# Nanobody variants against a PD-(D/E)XK nuclease family transposase

The target is a PD-(D/E)XK nuclease family transposase, possibly a single domain of it.

Target sequence: MINSLQIKLHKGQLDELKDEPASLLSFLNVIFKPLSANYEQLKHALEREFRPEGSPEVTRLNFDRIKFDENTGQGSFRIVLDIDYAFGCEDLVTHKKNQTSEWTFIVDYKLLIINLYSSPFIDSRSTAEEF

Starting nanobody, numbered sequentially along the chain: EVQLVESGGGLVQPGGSLRLSCAASGFDISLRKMSWVRQAPGKGLEWIGRIFFNGTTNYNPSLESLVTISRDNSKNTLYLQMNSLRAEDTATYYCARGSFLYDYGNIRYYMDVWGQGTTVTVSS

Predicted complex (target, then binder):
């Protein structure tokens, strides 16, 4: 399932991205600060991606494997996340750790927006399997 | 078409001052890091300084007291003010547009658009 988000940027966030590219991880963490509206949109999209059964809840979320090309405004990242699944049973909770989700994004410097897209679903794998 | 055109070069006496201009077309100068670079006759390129997207500046330490970089975003133009000029400041002066590629924490900086340059001669 492909999900898309459009997030409005502040000029200062864009300035920091372009002037201090070593802070690209910080840029993503600021945009998707926990408890923000943007974070809840991302969390919801991830929960849809990982839903077959139960009620999934993202319990940890980190960005890595970040790429960005200033000339095109295009980039990508991987999300590493933990998910708890709750079922209708009182005592049934399943914990899945180190799940991954691949995302691409495009920054529009004139409109001050970032468009983000999840990759098509591929067989799941843990971060440990990649090494 | 993306272009940079420098102007304002010429003959100036030692101790004099000069302001160079770099007119940009085909892109918005306020959305890019811009640099000044010079090349003295028979020498390699020497980086002078840059202006960042947020308007702050960074200079070659050996030139910092002699130069000031500024821009006028409404005119899409970059400037280099040079003071207390010496014979060794005789060079062709170029403006250049900066760019970067970020790849898993590795950053590659480069200059992807250059002007043709303007020549400054410091002579009595």
């Amino acid at each position: 399932m492909i999900n898309s988000l459009q997030i409005k940027l502040h000029k200062g966030q864009l300035d920091e991205l372009k002037d201090e590219p070593a802070s690209l991880l910080s840029f993503l963490n600021v945009i998707f600060k926990p408890l923000s509206a943007n974070y809840e949109q991302l969390k919801h999209a991830l929960e849809r991606e990982f839903r077959p059964e139960g009620s999934p809840e993202v319990t940890r979320l980190n960005f890595d494997r970040i790429k960005f090309d200033e000339n095109t405004g295009q980039g990508s990242f991987r999300i590493v996340l933990d998910i708890d699944y709750a079922f209708g049973c009182e005592d049934l909770v399943t914990h899945k750790k180190n799940q991954t989700s691949e995302w691409t994004f495009i920054v529009d410097y004139k409109l001050l927006i970032i468009n983000l897209y999840s990759s098509p679903f591929i067989d799941s794998r843990s971060t440990a399997e990649e090494f | 078409e993306v272009q940079l055109v420098e102007s304002g070069g010429g003959l100036v006496q030692p101790g004099g001052s000069l302001r160079l201009s770099c007119a940009a077309s085909g892109f918005d100068i306020s959305l890019r890091k811009m640099s000044w670079v010079r090349q003295a006759p028979g020498k390699g390129l020497e980086w002078i300084g840059r202006i960042f997207f947020n308007g702050t500046t960074n200079y070659n330490p050996s030139l910092e007291s002699l130069v000031t970089i500024s821009r006028d975003n409404s005119k899409n133009t970059l400037y280099l003010q040079m003071n207390s000029l010496r014979a060794e400041d005789t060079a062709t002066y170029y403006c250049a547009r900066g760019s970067f590629l970020y790849d898993y924490g590795n950053i590659r900086y480069y200059m992807d658009v250059w002007g043709q340059g303007t020549t400054v001669t410091v002579s009595s």

All structures and binding effects here are model predictions, and experiments might show something different.

## CDR3 and CDR1 along target residues 65–71

The first mutation, F100->K in CDR3, is predicted to diminish affinity sharply. In the starting design the phenyl ring lies against target K18, P21, F68 and E70, while its backbone hydrogen-bonds to E70. The lysine mutant cannot be placed reliably on the target, plausibly because it gives up that broad packing surface and brings a positive charge near K18. The start remains the working design.

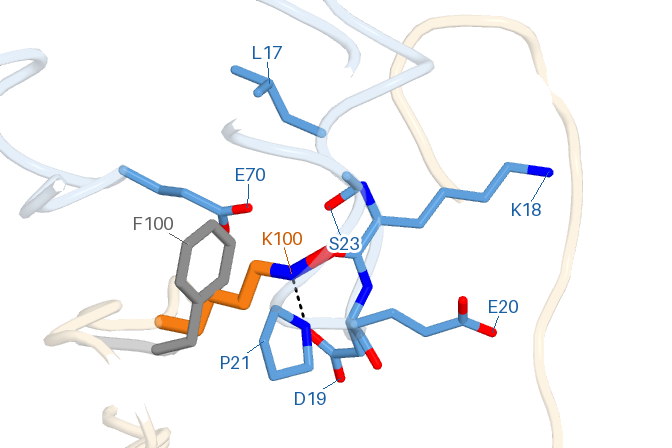
F100->K near target K18, P21 and E70, with the old side chain in gray, the new one in orange and target residues in blue. Throughout, dashed lines are the polar contacts of just the one model drawn; the text counts only contacts that most of the models share.

The R32->F mutant, in CDR1, is modelled to engage the target about as strongly as the working design does. Arginine hydrogen-bonds to target N71 but sits close to the like charge of target K18. Phenylalanine removes that charge, and binder K33 gains a salt bridge to target E70, yet the ring only grazes N71. The gains and losses may cancel, and R32 stays.

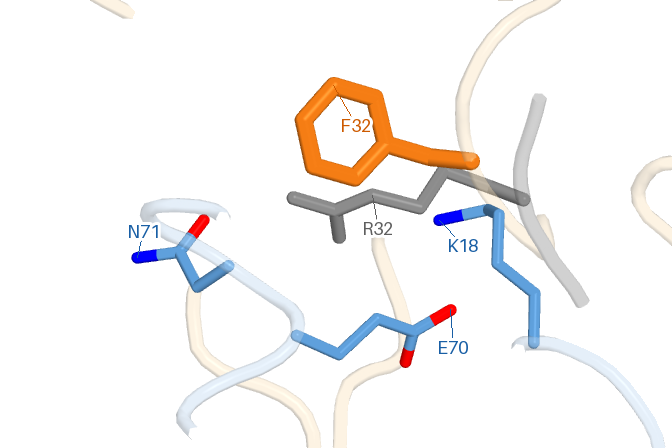
R32->F beside target K18, E70 and N71.

For Y104->N in CDR3, the predicted consequence for complex formation is little or none. Tyrosine rests against target R65 and K67, whereas asparagine gives up K67, stays against R65 and hydrogen-bonds to its backbone. Both make the same main-chain hydrogen bond with target I66, which may matter more than the ring. The working design keeps Y104.

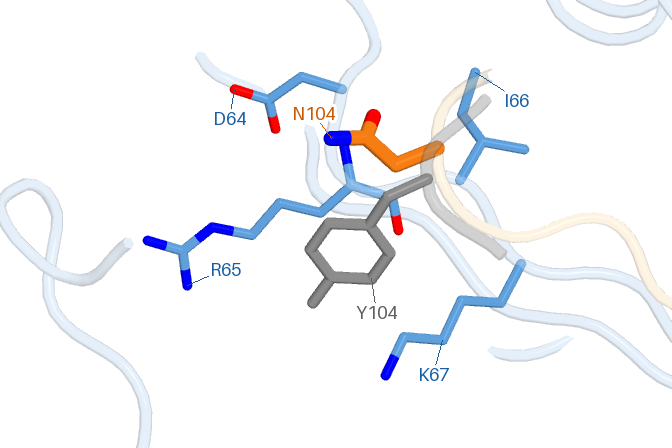
Y104->N alongside target D64, R65, I66 and K67.

Y102->M, also in CDR3, seems to diminish predicted affinity. The tyrosine sits among target P21, L24, I66 and F68, a hydrophobic patch, and pairs its backbone with that of F68. The mutant has no dependable bound structure, so I can only infer that a flexible methionine covers this patch less well than a flat ring. It is not carried forward.

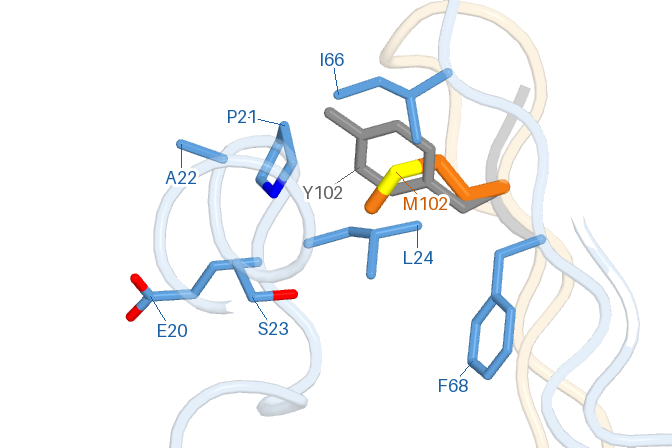
Y102->M among target P21, L24, I66 and F68.

The Y102->R mutant is expected to bind far less strongly than the working design. Again its position on the target is too uncertain to read contacts from. Putting a charged group among nonpolar side chains should add a desolvation cost to the loss of the ring, which would fit a larger drop than with methionine. Y102 stays.

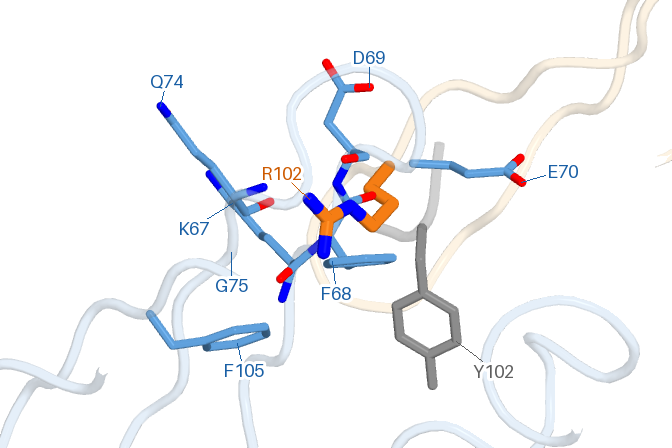
Y102->R laid onto the earlier design's pose, with target K67, F68, D69 and E70.

Back in CDR1, the computed consequence of R32->W is a gain in binding. Tryptophan trades arginine's hydrogen bond to target N71 for packing against E70 and N71, and removes the charge beside target K18. Binder K33 again forms its salt bridge to E70. Phenylalanine offered the same charge relief and bridge without a net benefit, so the larger indole's packing is the likely difference. W32 enters the working design.

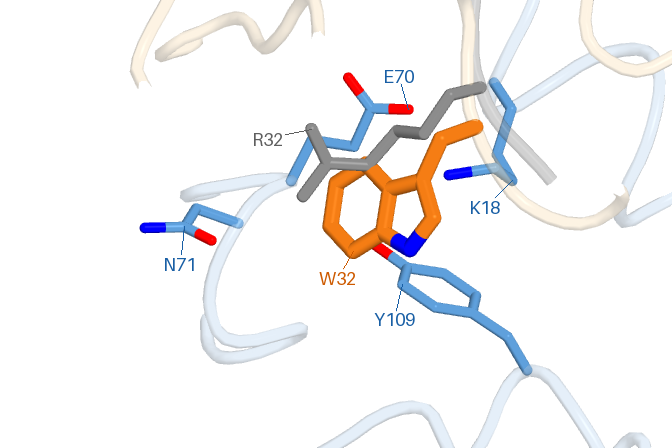
R32->W with target K18, E70, N71 and Y109.

## CDR2 at the target helix, and CDR3 on either side of F100

F52->L in CDR2 is predicted to enhance affinity. Both side chains lean on target D19, so the contacts do not explain the improvement. A smaller residue may simply fit more comfortably against the helix. L52 is carried forward with W32.

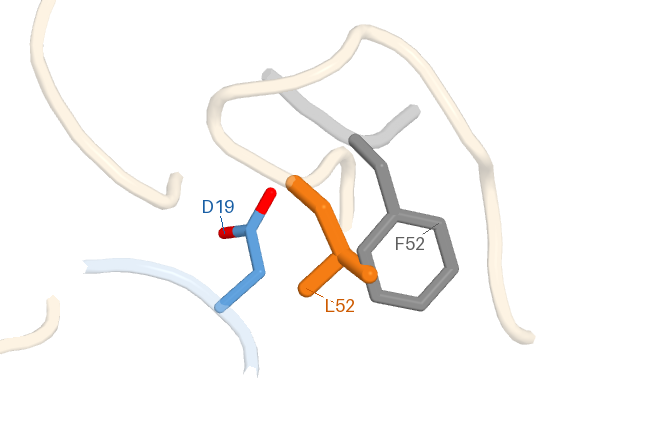
F52->L next to target D19.

The S99->D mutant, in CDR3, is modelled to engage the target much more weakly than the working design. Serine makes only glancing contact with target E70 and N71, and with aspartate no trustworthy binding geometry emerges. Repulsion from E70 is a reasonable guess, perhaps unsettling the neighbouring binder F100 as well. S99 is retained.

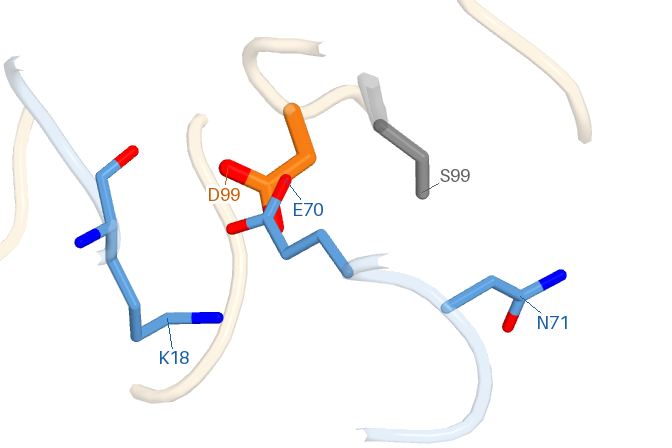
S99->D laid onto the earlier design's pose, near target K18, E70 and N71.

For L101->D, two residues along, the predicted effect on complex formation is a loss. Leucine packs against target D69, while aspartate hardly reaches D69 or F68. The mutation gives up that packing and puts one carboxylate near another, and either could account for the result. The working design keeps L101.

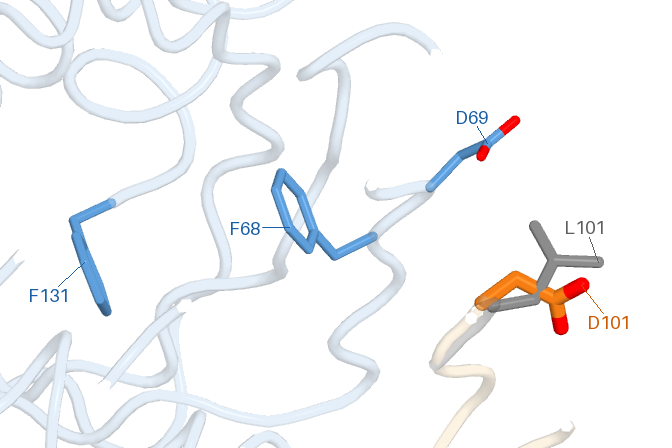
L101->D with target F68, D69 and F131.

F53->T and N54->S, made together in CDR2, appear to enhance computed affinity. In the working design F53 spreads over target K11, L14, D15 and K18. Threonine covers less of the helix, packing against K18 and D19, but its hydroxyl adds hydrogen bonds to D15 and D19. Serine preserves asparagine's contact with D15 and hydrogen bond to D19, and both positions keep their backbone bonds to D19.

Small hydroxyl groups probably suit these aspartates well. The contacts change mainly at position 53, but neither mutation is tested alone, so the credit belongs to the pair. Both join the working design.

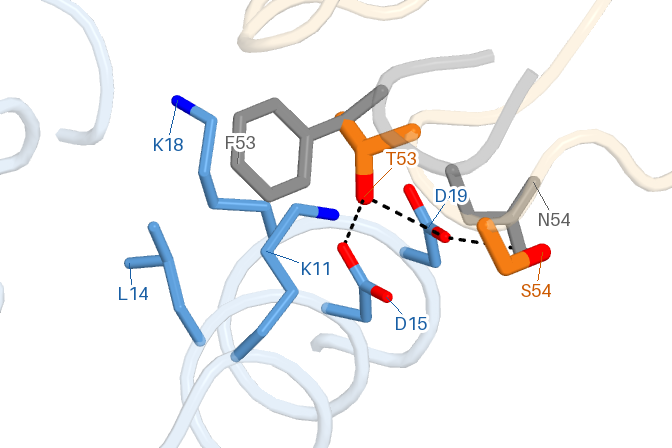
F53->T and N54->S against target K11, L14, D15, K18 and D19.

## CDR1 near target K18 and Y109, and CDR3 at the hydrophobic patch

The CDR1 double mutant W32->K, K33->Q is predicted to bind far less strongly than the working design. At this stage W32 packs against target E70, N71 and Y109. K32 makes a salt bridge to E70 and a hydrogen bond to N71, but loses target Y109 and restores a positive charge beside target K18. Q33 keeps the hydrogen bond to the K18 backbone while losing lysine's packing on K18 and its bridge to E70. Binder F100 also loses a backbone hydrogen bond to E70.

The new polar contacts apparently cannot repay these losses, although the cost cannot be divided between the two mutations. Neither is kept.

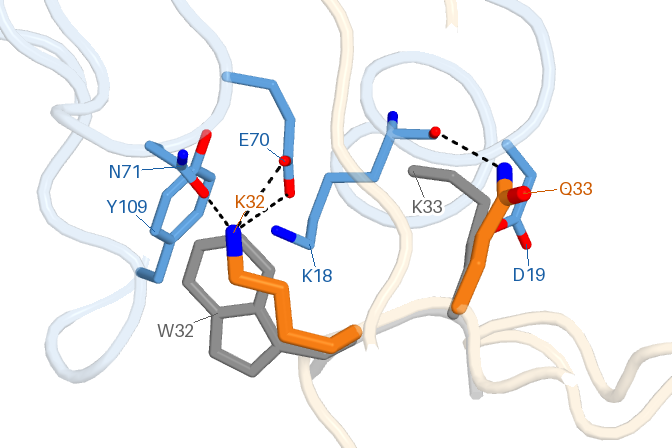
W32->K and K33->Q with target K18, D19, E70, N71 and Y109.

Combining L31->F in CDR1 with Y102->V in CDR3 brings a loss in modelled binding. F31 keeps leucine's backbone bond to target K18 and its contact with target Y109, and adds packing against target L14 and K110. V102 holds on to target L24 and F68, including the main-chain pairing, but no longer reaches P21 or I66. The other mutants at 102 make the short valine my suspect, though the separate effect of F31 is unknown. The working design is unchanged.

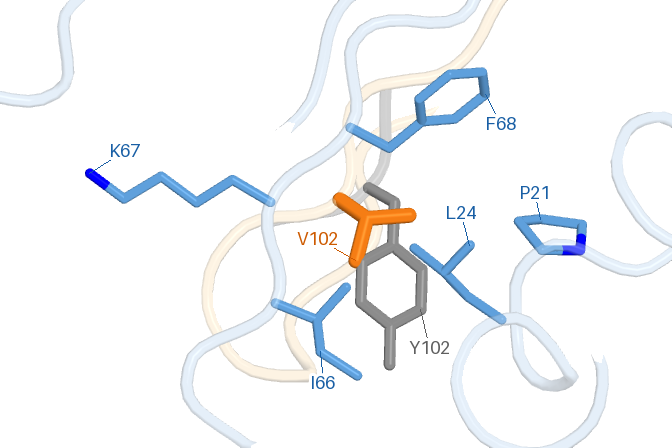
Y102->V among target P21, L24, I66, K67 and F68.

W32->I is expected to diminish affinity severely. Where the indole lies against target E70, N71 and Y109, isoleucine makes no lasting contact. CDR2 suffers too, as T53 loses its packing on target D19 and S54 its packing on target D15. A new hydrogen bond from binder Y110 to target D69 does not compensate. Position 32 seems to need reach and surface area beyond mere hydrophobicity, and W32 stays.

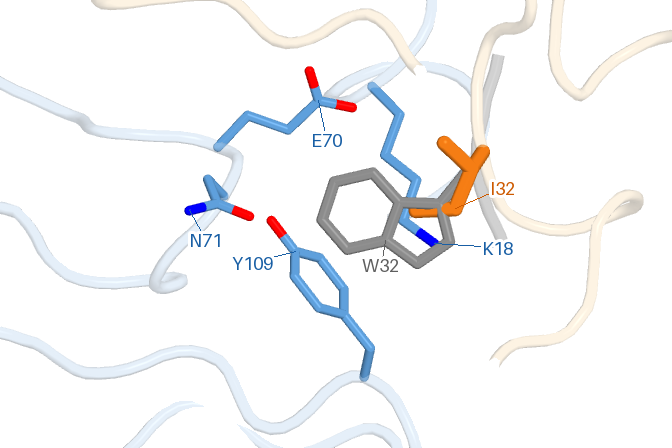
W32->I beside target K18, E70, N71 and Y109.

## CDR3 tyrosines beside the target strand

The Y104->W mutant is computed to engage the target about as strongly as the working design. The packing shifts from target R65 and K67 to D64, R65 and I66. Meanwhile binder D103 picks up K67, and binder Y102 loses its packing against target F68. As with asparagine, the main-chain bond to I66 survives, supporting the idea that the side chain here is secondary. Y104 is retained.

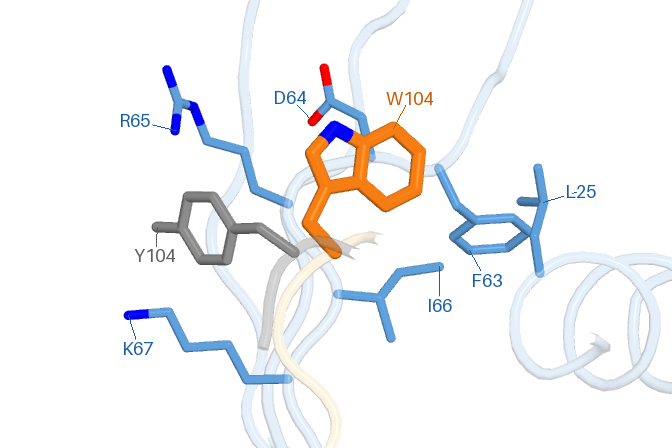
Y104->W alongside target D64, R65, I66 and K67.

For binder Y110->N, the predicted consequence for complex formation is a large loss. The tyrosine only brushes target D69 and N71, and asparagine makes no persistent contact. Elsewhere, binder S99 gains packing against N71, and T53 loses its packing against target D19. These small changes do not explain so large a drop. The ring may help hold CDR3 in shape, but that is conjecture. Y110 stays.

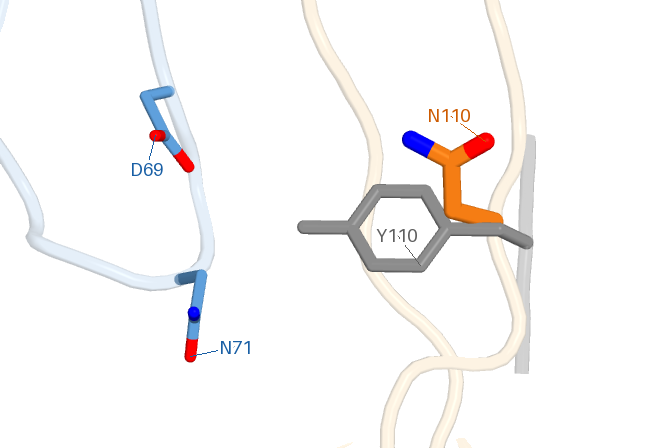
Y110->N near target D69 and N71.

## The whole interface

The best design of the series carries R32->W, F52->L, F53->T and N54->S. It is predicted to bind far better than the start, and its interface is modelled with confidence.

Final sequence: EVQLVESGGGLVQPGGSLRLSCAASGFDISLWKMSWVRQAPGKGLEWIGRILTSGTTNYNPSLESLVTISRDNSKNTLYLQMNSLRAEDTATYYCARGSFLYDYGNIRYYMDVWGQGTTVTVSS

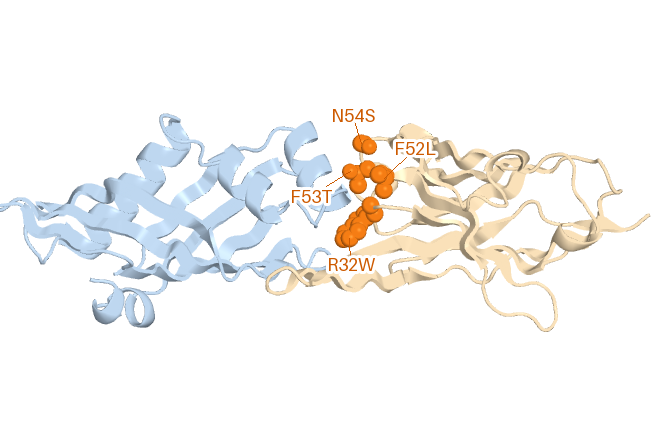
The final complex, with the target in pale blue, the binder in pale orange and the changed side chains W32, L52, T53 and S54 as orange spheres.

The predictions favor a binder whose CDR3 backbone, at positions 100, 102 and 104, pairs with target E70, F68 and I66. Aromatic rings are preferred at 100 and 102, over the surface around target P21 and F68, with leucine between them against target D69. Position 104 is permissive, accepting tyrosine, asparagine or tryptophan, while binder Y110 is worth keeping despite its slight contact.

In CDR1, the predictions favor a large indole at 32 against target E70, N71 and Y109, beside a lysine at 33 that bridges to E70. In CDR2, they favor leucine over phenylalanine at 52, and the small hydroxyl pair T53 and S54 facing target D15 and D19.

They argue against aspartate at binder 99 or 101, near target D69 and E70, and against positive charge at 100 or 102. They also disfavor replacing the rings at 32 and 102 with smaller nonaromatic side chains, even hydrophobic ones.